SixA is a bacterial phosphohistidine phosphatase. The site addressed here, with an antibody Fv, consisted largely of loops that mix charged side chains with aromatic and aliphatic ones.

Target sequence: MIQLVLARHAKSDWADEGLADHDRPLNERGRRDAPQVARAVSRRGVRPEVLLSSTALRAATTAEAFAAEFEVEVTQRADLYLADPPQLLAAAREAGADEVMVVAHDPGMSELVSRLADRDVRMVTCAVAIFTWHDGTWDDVDATAPDAFELLTP

Starting Fv: VH: QVQLVQSGAEVKKPGSSVKVSCKASGYTSTGREINWVRQAPGQGLEYLGIIDTELGATNYNEKFKGRVTITADKSTSTAYMELSSLRSEDTAVYYCARLQLYDPSTKTSYAVWGQGTMVTVSS VL: DVVMTQSPLSLPVTLGQPASISCRSSQSLLDDDGENRLYWFQQRPGQSPRRLIYQVSKRSSGVPDRFSGSGSGTDFTLKISRVEAEDVGVYYCMQRFLMRRTFGQGTKLEIK

Co-folded model of the target and the binder:
Amino acid sequence: MIQLVLARHAKSDWADEGLADHDRPLNERGRRDAPQVARAVSRRGVRPEVLLSSTALRAATTAEAFAAEFEVEVTQRADLYLADPPQLLAAAREAGADEVMVVAHDPGMSELVSRLADRDVRMVTCAVAIFTWHDGTWDDVDATAPDAFELLTP
Amino acid sequence: QVQLVQSGAEVKKPGSSVKVSCKASGYTSTGREINWVRQAPGQGLEYLGIIDTELGATNYNEKFKGRVTITADKSTSTAYMELSSLRSEDTAVYYCARLQLYDPSTKTSYAVWGQGTMVTVSS
Amino acid sequence: DVVMTQSPLSLPVTLGQPASISCRSSQSLLDDDGENRLYWFQQRPGQSPRRLIYQVSKRSSGVPDRFSGSGSGTDFTLKISRVEAEDVGVYYCMQRFLMRRTFGQGTKLEIK
């Protein structure tokens, strides 16, 4: 079984024009939404073995809410910042696990989810897409249709 | 004062590549993104892509994926944009820009553009 | 990608009169903080662009107060209260809502 869990970071704060984009924090809504969605995903029985995050503060902070629910550590990857679908998939494949979560950014996240779901999917902030290949390997990801797809939003 | 200084004009043949440099000078405690934008003669601005100069992370306009490569050298404060498989339609002025900088003394946001680099692609 | 549509594309204006430029986005630029990620740029003939307005309505340093921006969501406006000869050029809106920025087509302002 392969389970790929794809999340867009929670809502970020645009108030401080002096910060680099990489360093923008979550806003109050984002800090509220991340643990709420993490609990919702956990109640679905989803338990990623590996949790990857972009190094961007908003992504890493979102990932920590999920890490608390799943009792795993966040592994931050610089190549997930500004990542497109090939980079997102490569990071997941390199994790060395069958159940992987990736927390990253749009437009790459919406593009990848739409490609895997074979329809237009807009990943709002803190949206989580869950893909499952019951009898697959990583070679089946992005090569065959998933056996299951579920989208959670805050 | 922050400045962006670009390399000089180039004349290229179709099928070749061009690499435009963009050197940052002056102090800044903010902004690490370099954006690349082009403008064909008599046309509007067209976004090419961005690099985070600290991480080397890039994102490109879909139209140019596979032909554009943006890099940075932190030791020289220089970003580069390379466009390959040139065509006559690539004739344009190429700009680098920092679109969001912050001056803490005035508490204001500002932007800096390079002077532009004319790239002419002719047979 | 977010498509930015400007109107008019050509704007002849009598010196001293007001001018108004519209910009429409294919999706909302409003974030949850109530901030819209829209910028305005000016390009005078033969010059590099310069940023006039950020976050819809905030003037960049050194921009005269005759320039103002307004709007929210998908509809935005740049106004010049009294056009001066130095205002000749092309004006662009740009969204910064996504990492992959996009520009409007430009509006050429001319003195008639």

All structures and outcomes were computed rather than measured, and may not reflect real binding. Numbering is sequential along each chain; Fv residues are marked heavy or light, and unmarked residues belong to SixA. In the starting design, the first running best, the heavy chain lay against G18, A20, H22, Y81 and L82, while the light chain reached K11, W14, R29 and P107.

The mutant with heavy D52L and light R100W was predicted to be a weaker binder than the running best. Heavy D52 had rested against Y81, and light R100 had formed salt bridges with D84 and E111, which tryptophan cannot make. The mutant could not be placed reliably, and neither substitution could be blamed alone.

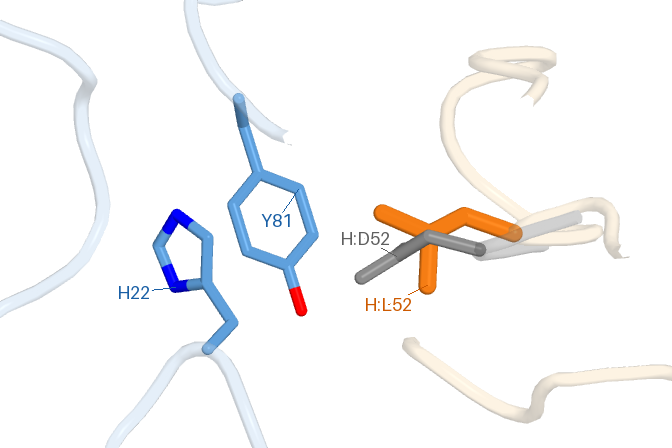
Heavy D52L overlaid on the earlier pose near H22 and Y81, with the old side chain gray, the new one orange and target residues blue. The close-ups each come from a single predicted structure, whose polar contacts are dashed; the description keeps to bonds found in a majority of the models.

Heavy E33R was computed to be unfavorable. The glutamate had sat near the like-charged D21, so a positive charge might have seemed suitable. No dependable pose emerged, however, and the contacts left the result unexplained.

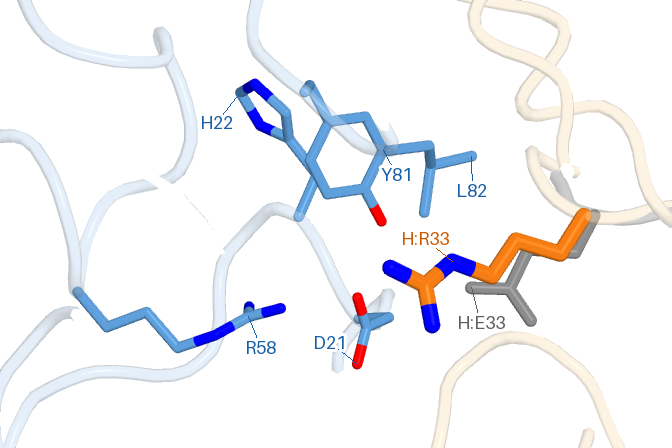
Heavy E33R overlaid on the earlier pose, with D21, H22, R58, Y81 and L82.

Engineered into the running best, light D31M/D32W loosened predicted binding. In CDR-L1, light D31 had lain against W14, while light D32 had touched K11 and paired with R29. Losing that charge pair may have contributed, although the mutant's pose was uncertain.

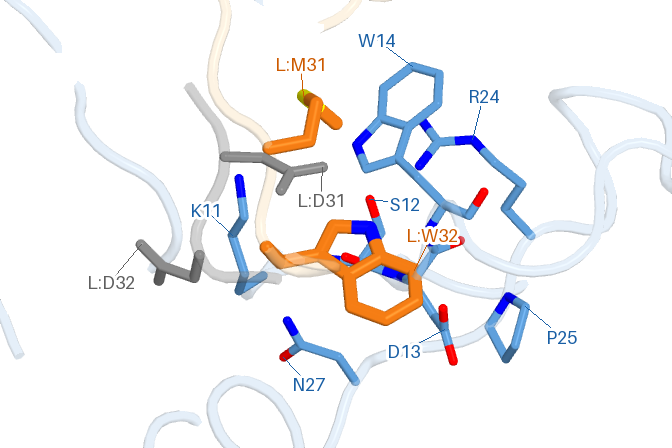
Light D31M/D32W overlaid on the earlier pose near K11, D13, W14 and R24.

With heavy E33N and light M99D, the Fv was modelled as a weaker binder, again without a reliable pose. The first substitution removed a negative charge near D21, but the second introduced one where methionine had contacted D21 and L82, possibly exchanging nonpolar contact for repulsion.

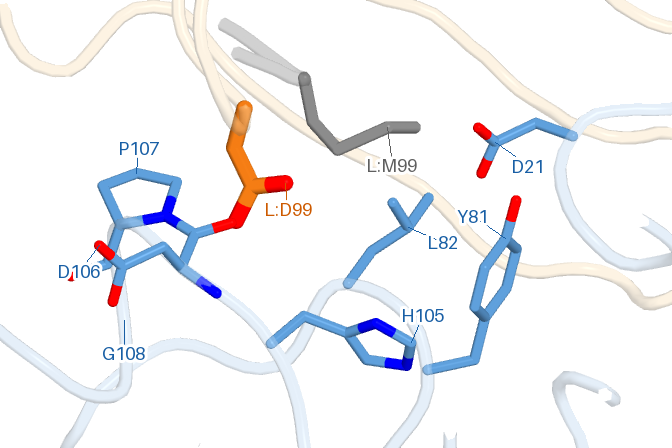
Light M99D overlaid on the earlier pose near D21, L82, H105, D106 and P107.

Light L98E was predicted to be highly favorable and became the running best. The CDR-L3 leucine had made no consistent contact, whereas glutamate formed a salt bridge with R8 and lay against D106, hydrogen-bonding to its backbone. A carboxylate plausibly suited this polar part of a phosphate-recognizing enzyme. Light D31 also paired with R8 and light D32 reached T125, although light Y54 lost its packing with E17.

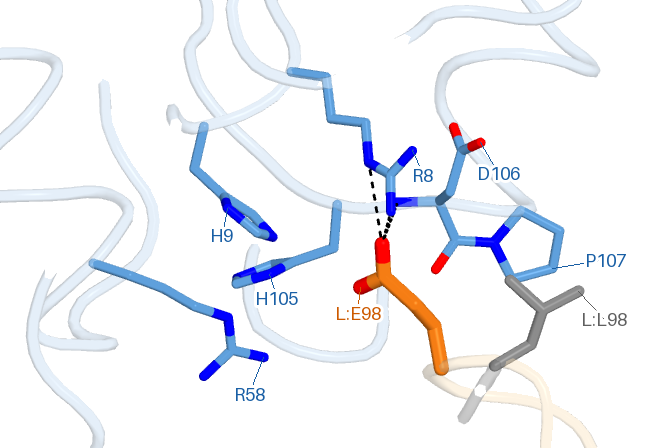
Light L98E with R8, H9, R58, H105, D106 and P107.

Added to that design, light L30D/G34D tightened modelled binding and was carried forward. Light position 30 kept its backbone hydrogen bond to R122, while light D34 settled against W14, which glycine had only grazed. Light D33 gained a salt bridge with K11, and heavy E33 a hydrogen bond to Y81. A better-seated CDR-L1 may explain the gain, but the substitutions were not tested separately.

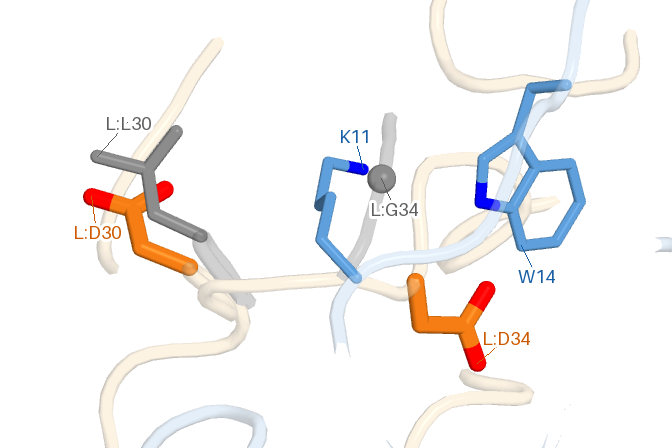
Light L30D/G34D with K11 and W14.

The mutant carrying heavy D52H/N59M was predicted to bind far more weakly than the running best. Histidine preserved the CDR-H2 contact with Y81, but methionine merely leaned on L82, where asparagine had hydrogen-bonded to the L82 backbone and to D84. The pose shifted, and heavy R32 left A20 and H22. The lost hydrogen bonds probably mattered, though the histidine may also have contributed.

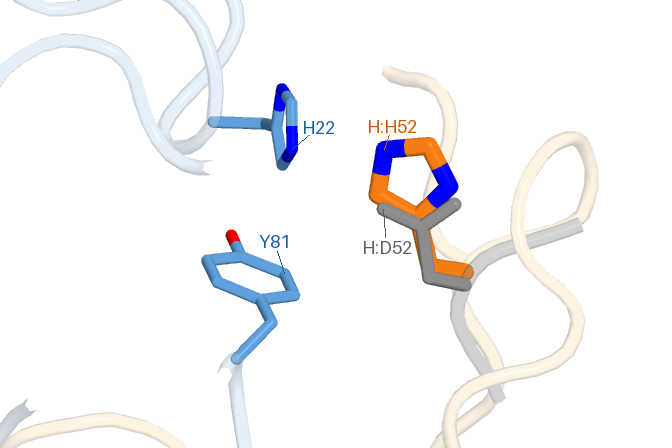
Heavy D52H with H22 and Y81.

Heavy R32T with light E35V was computed to be strongly unfavorable. Threonine did not maintain the arginine's contacts with A20 and H22, and valine stayed against W14 but gave up the salt bridge with K11. The pose also moved, breaking heavy-chain contacts with Y81. Either substitution could have driven the decline.

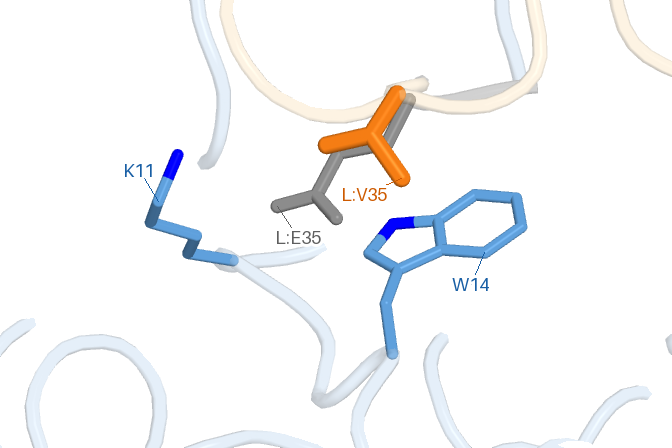
Light E35V with K11 and W14.

Introduced alone, heavy R32Q greatly loosened predicted binding. Glutamine lost A20 and only brushed H22, and a new contact between heavy L55 and H22 did not compensate. This isolated the importance of the CDR-H1 arginine, whose long side chain apparently supplied packing that a shorter one could not.

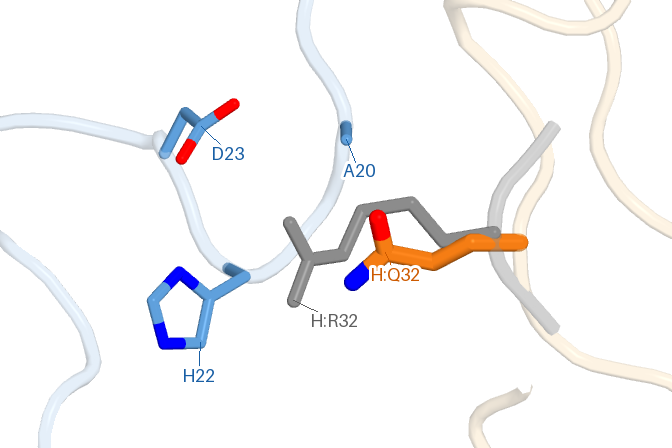
Heavy R32Q with A20, H22 and D23.

The Fv with heavy N59H and light Q55M was expected to be a weaker binder than the running best. Methionine in CDR-L2 made fuller contact with W14 than glutamine had, but histidine scarcely reached L82 and lost the hydrogen bonds to it and D84. This again suggested a role for the amide of heavy N59, without isolating it.

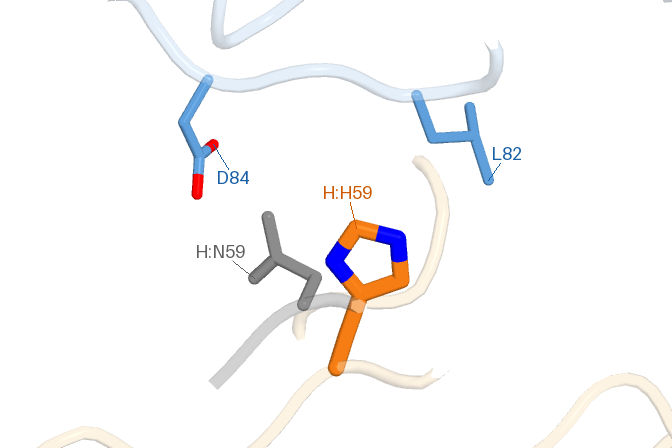
Heavy N59H with L82 and D84.

Heavy Y102V was unfavorable in the prediction. Both side chains at this CDR-H3 position lay against E17 and G18, and heavy R32 even gained a salt bridge with D23, so the contacts did not account for the decline.

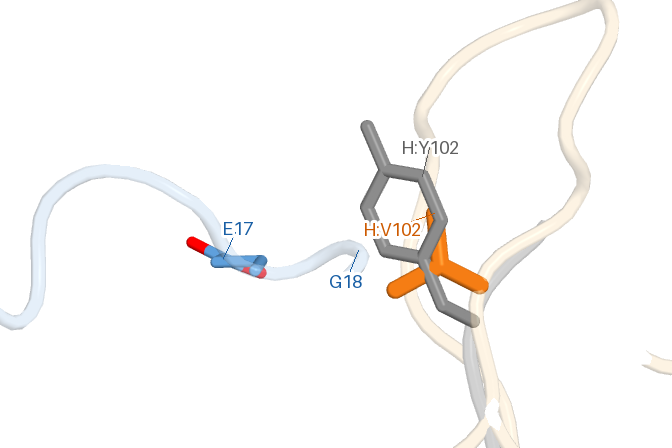
Heavy Y102V with E17 and G18.

Placed in the running best, light D31K weakened computed binding. Aspartate had paired with R8 despite the nearby negative charge of D106, whereas lysine only skimmed R122. Neighboring light D30 and light D32 lost their hydrogen bonds to R122 and T125, respectively, suggesting that the charge reversal unsettled the loop.

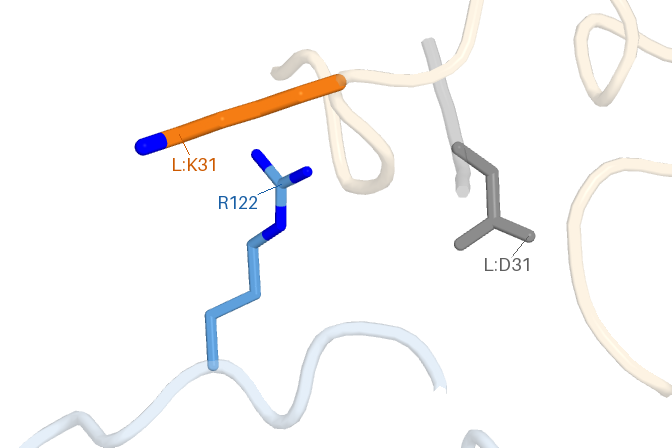
Light D31K near R122, with the earlier binder overlaid on the new pose.

The heavy T58L mutant was modelled as a weaker binder than the running best. Threonine had made only glancing contact with L82, and leucine did likewise with L82 and Q87. These marginal contacts offered no clear explanation.

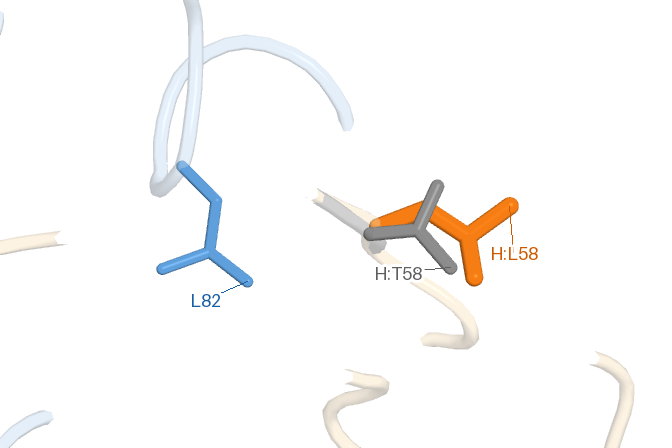
Heavy T58L with L82.

Heavy R32Q with light E35L was predicted to be strongly unfavorable. Glutamine no longer held A20 or H22, leucine retained W14 without the K11 salt bridge, and light D33 lost contacts with H9 and K11. Because heavy R32Q alone had already caused a large decline, the cost of light E35L remained uncertain.

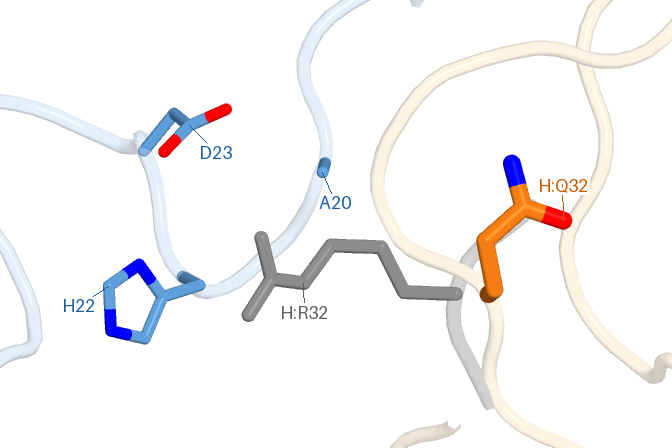
Heavy R32Q in the double mutant, with A20, H22 and D23.

The best design overall carried light L30D/G34D/L98E with an unchanged heavy chain, and was predicted to bind far better than the start.

Final Fv: VH: QVQLVQSGAEVKKPGSSVKVSCKASGYTSTGREINWVRQAPGQGLEYLGIIDTELGATNYNEKFKGRVTITADKSTSTAYMELSSLRSEDTAVYYCARLQLYDPSTKTSYAVWGQGTMVTVSS VL: DVVMTQSPLSLPVTLGQPASISCRSSQSLDDDDDENRLYWFQQRPGQSPRRLIYQVSKRSSGVPDRFSGSGSGTDFTLKISRVEAEDVGVYYCMQRFEMRRTFGQGTKLEIK

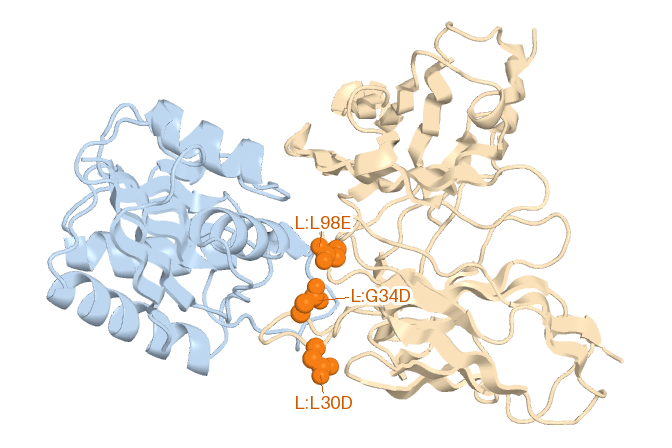
The final complex, with SixA pale blue, the Fv pale orange and the side chains of light L30D/G34D/L98E as orange spheres.

Taken together, the predictions favored an acidic light-chain surface facing R8, K11, R24 and R29. Glutamate at light position 98 gave the clearest gain, although its contacts were not evident in the final model, where light D31 paired with R8. The preferred CDR-L1 was acidic from light D30 through light E35, combining salt bridges with packing against W14. On the heavy chain, the predictions favored a long arginine at position 32 against A20 and H22, tyrosine at 102, glutamate at 33, threonine at 58 and, less certainly, a hydrogen-bonding asparagine at 59. They disfavored shortening heavy R32, reversing the charge of light D31 or heavy E33 and, on the evidence of combined substitutions only, replacing salt-bridging side chains with hydrophobic ones.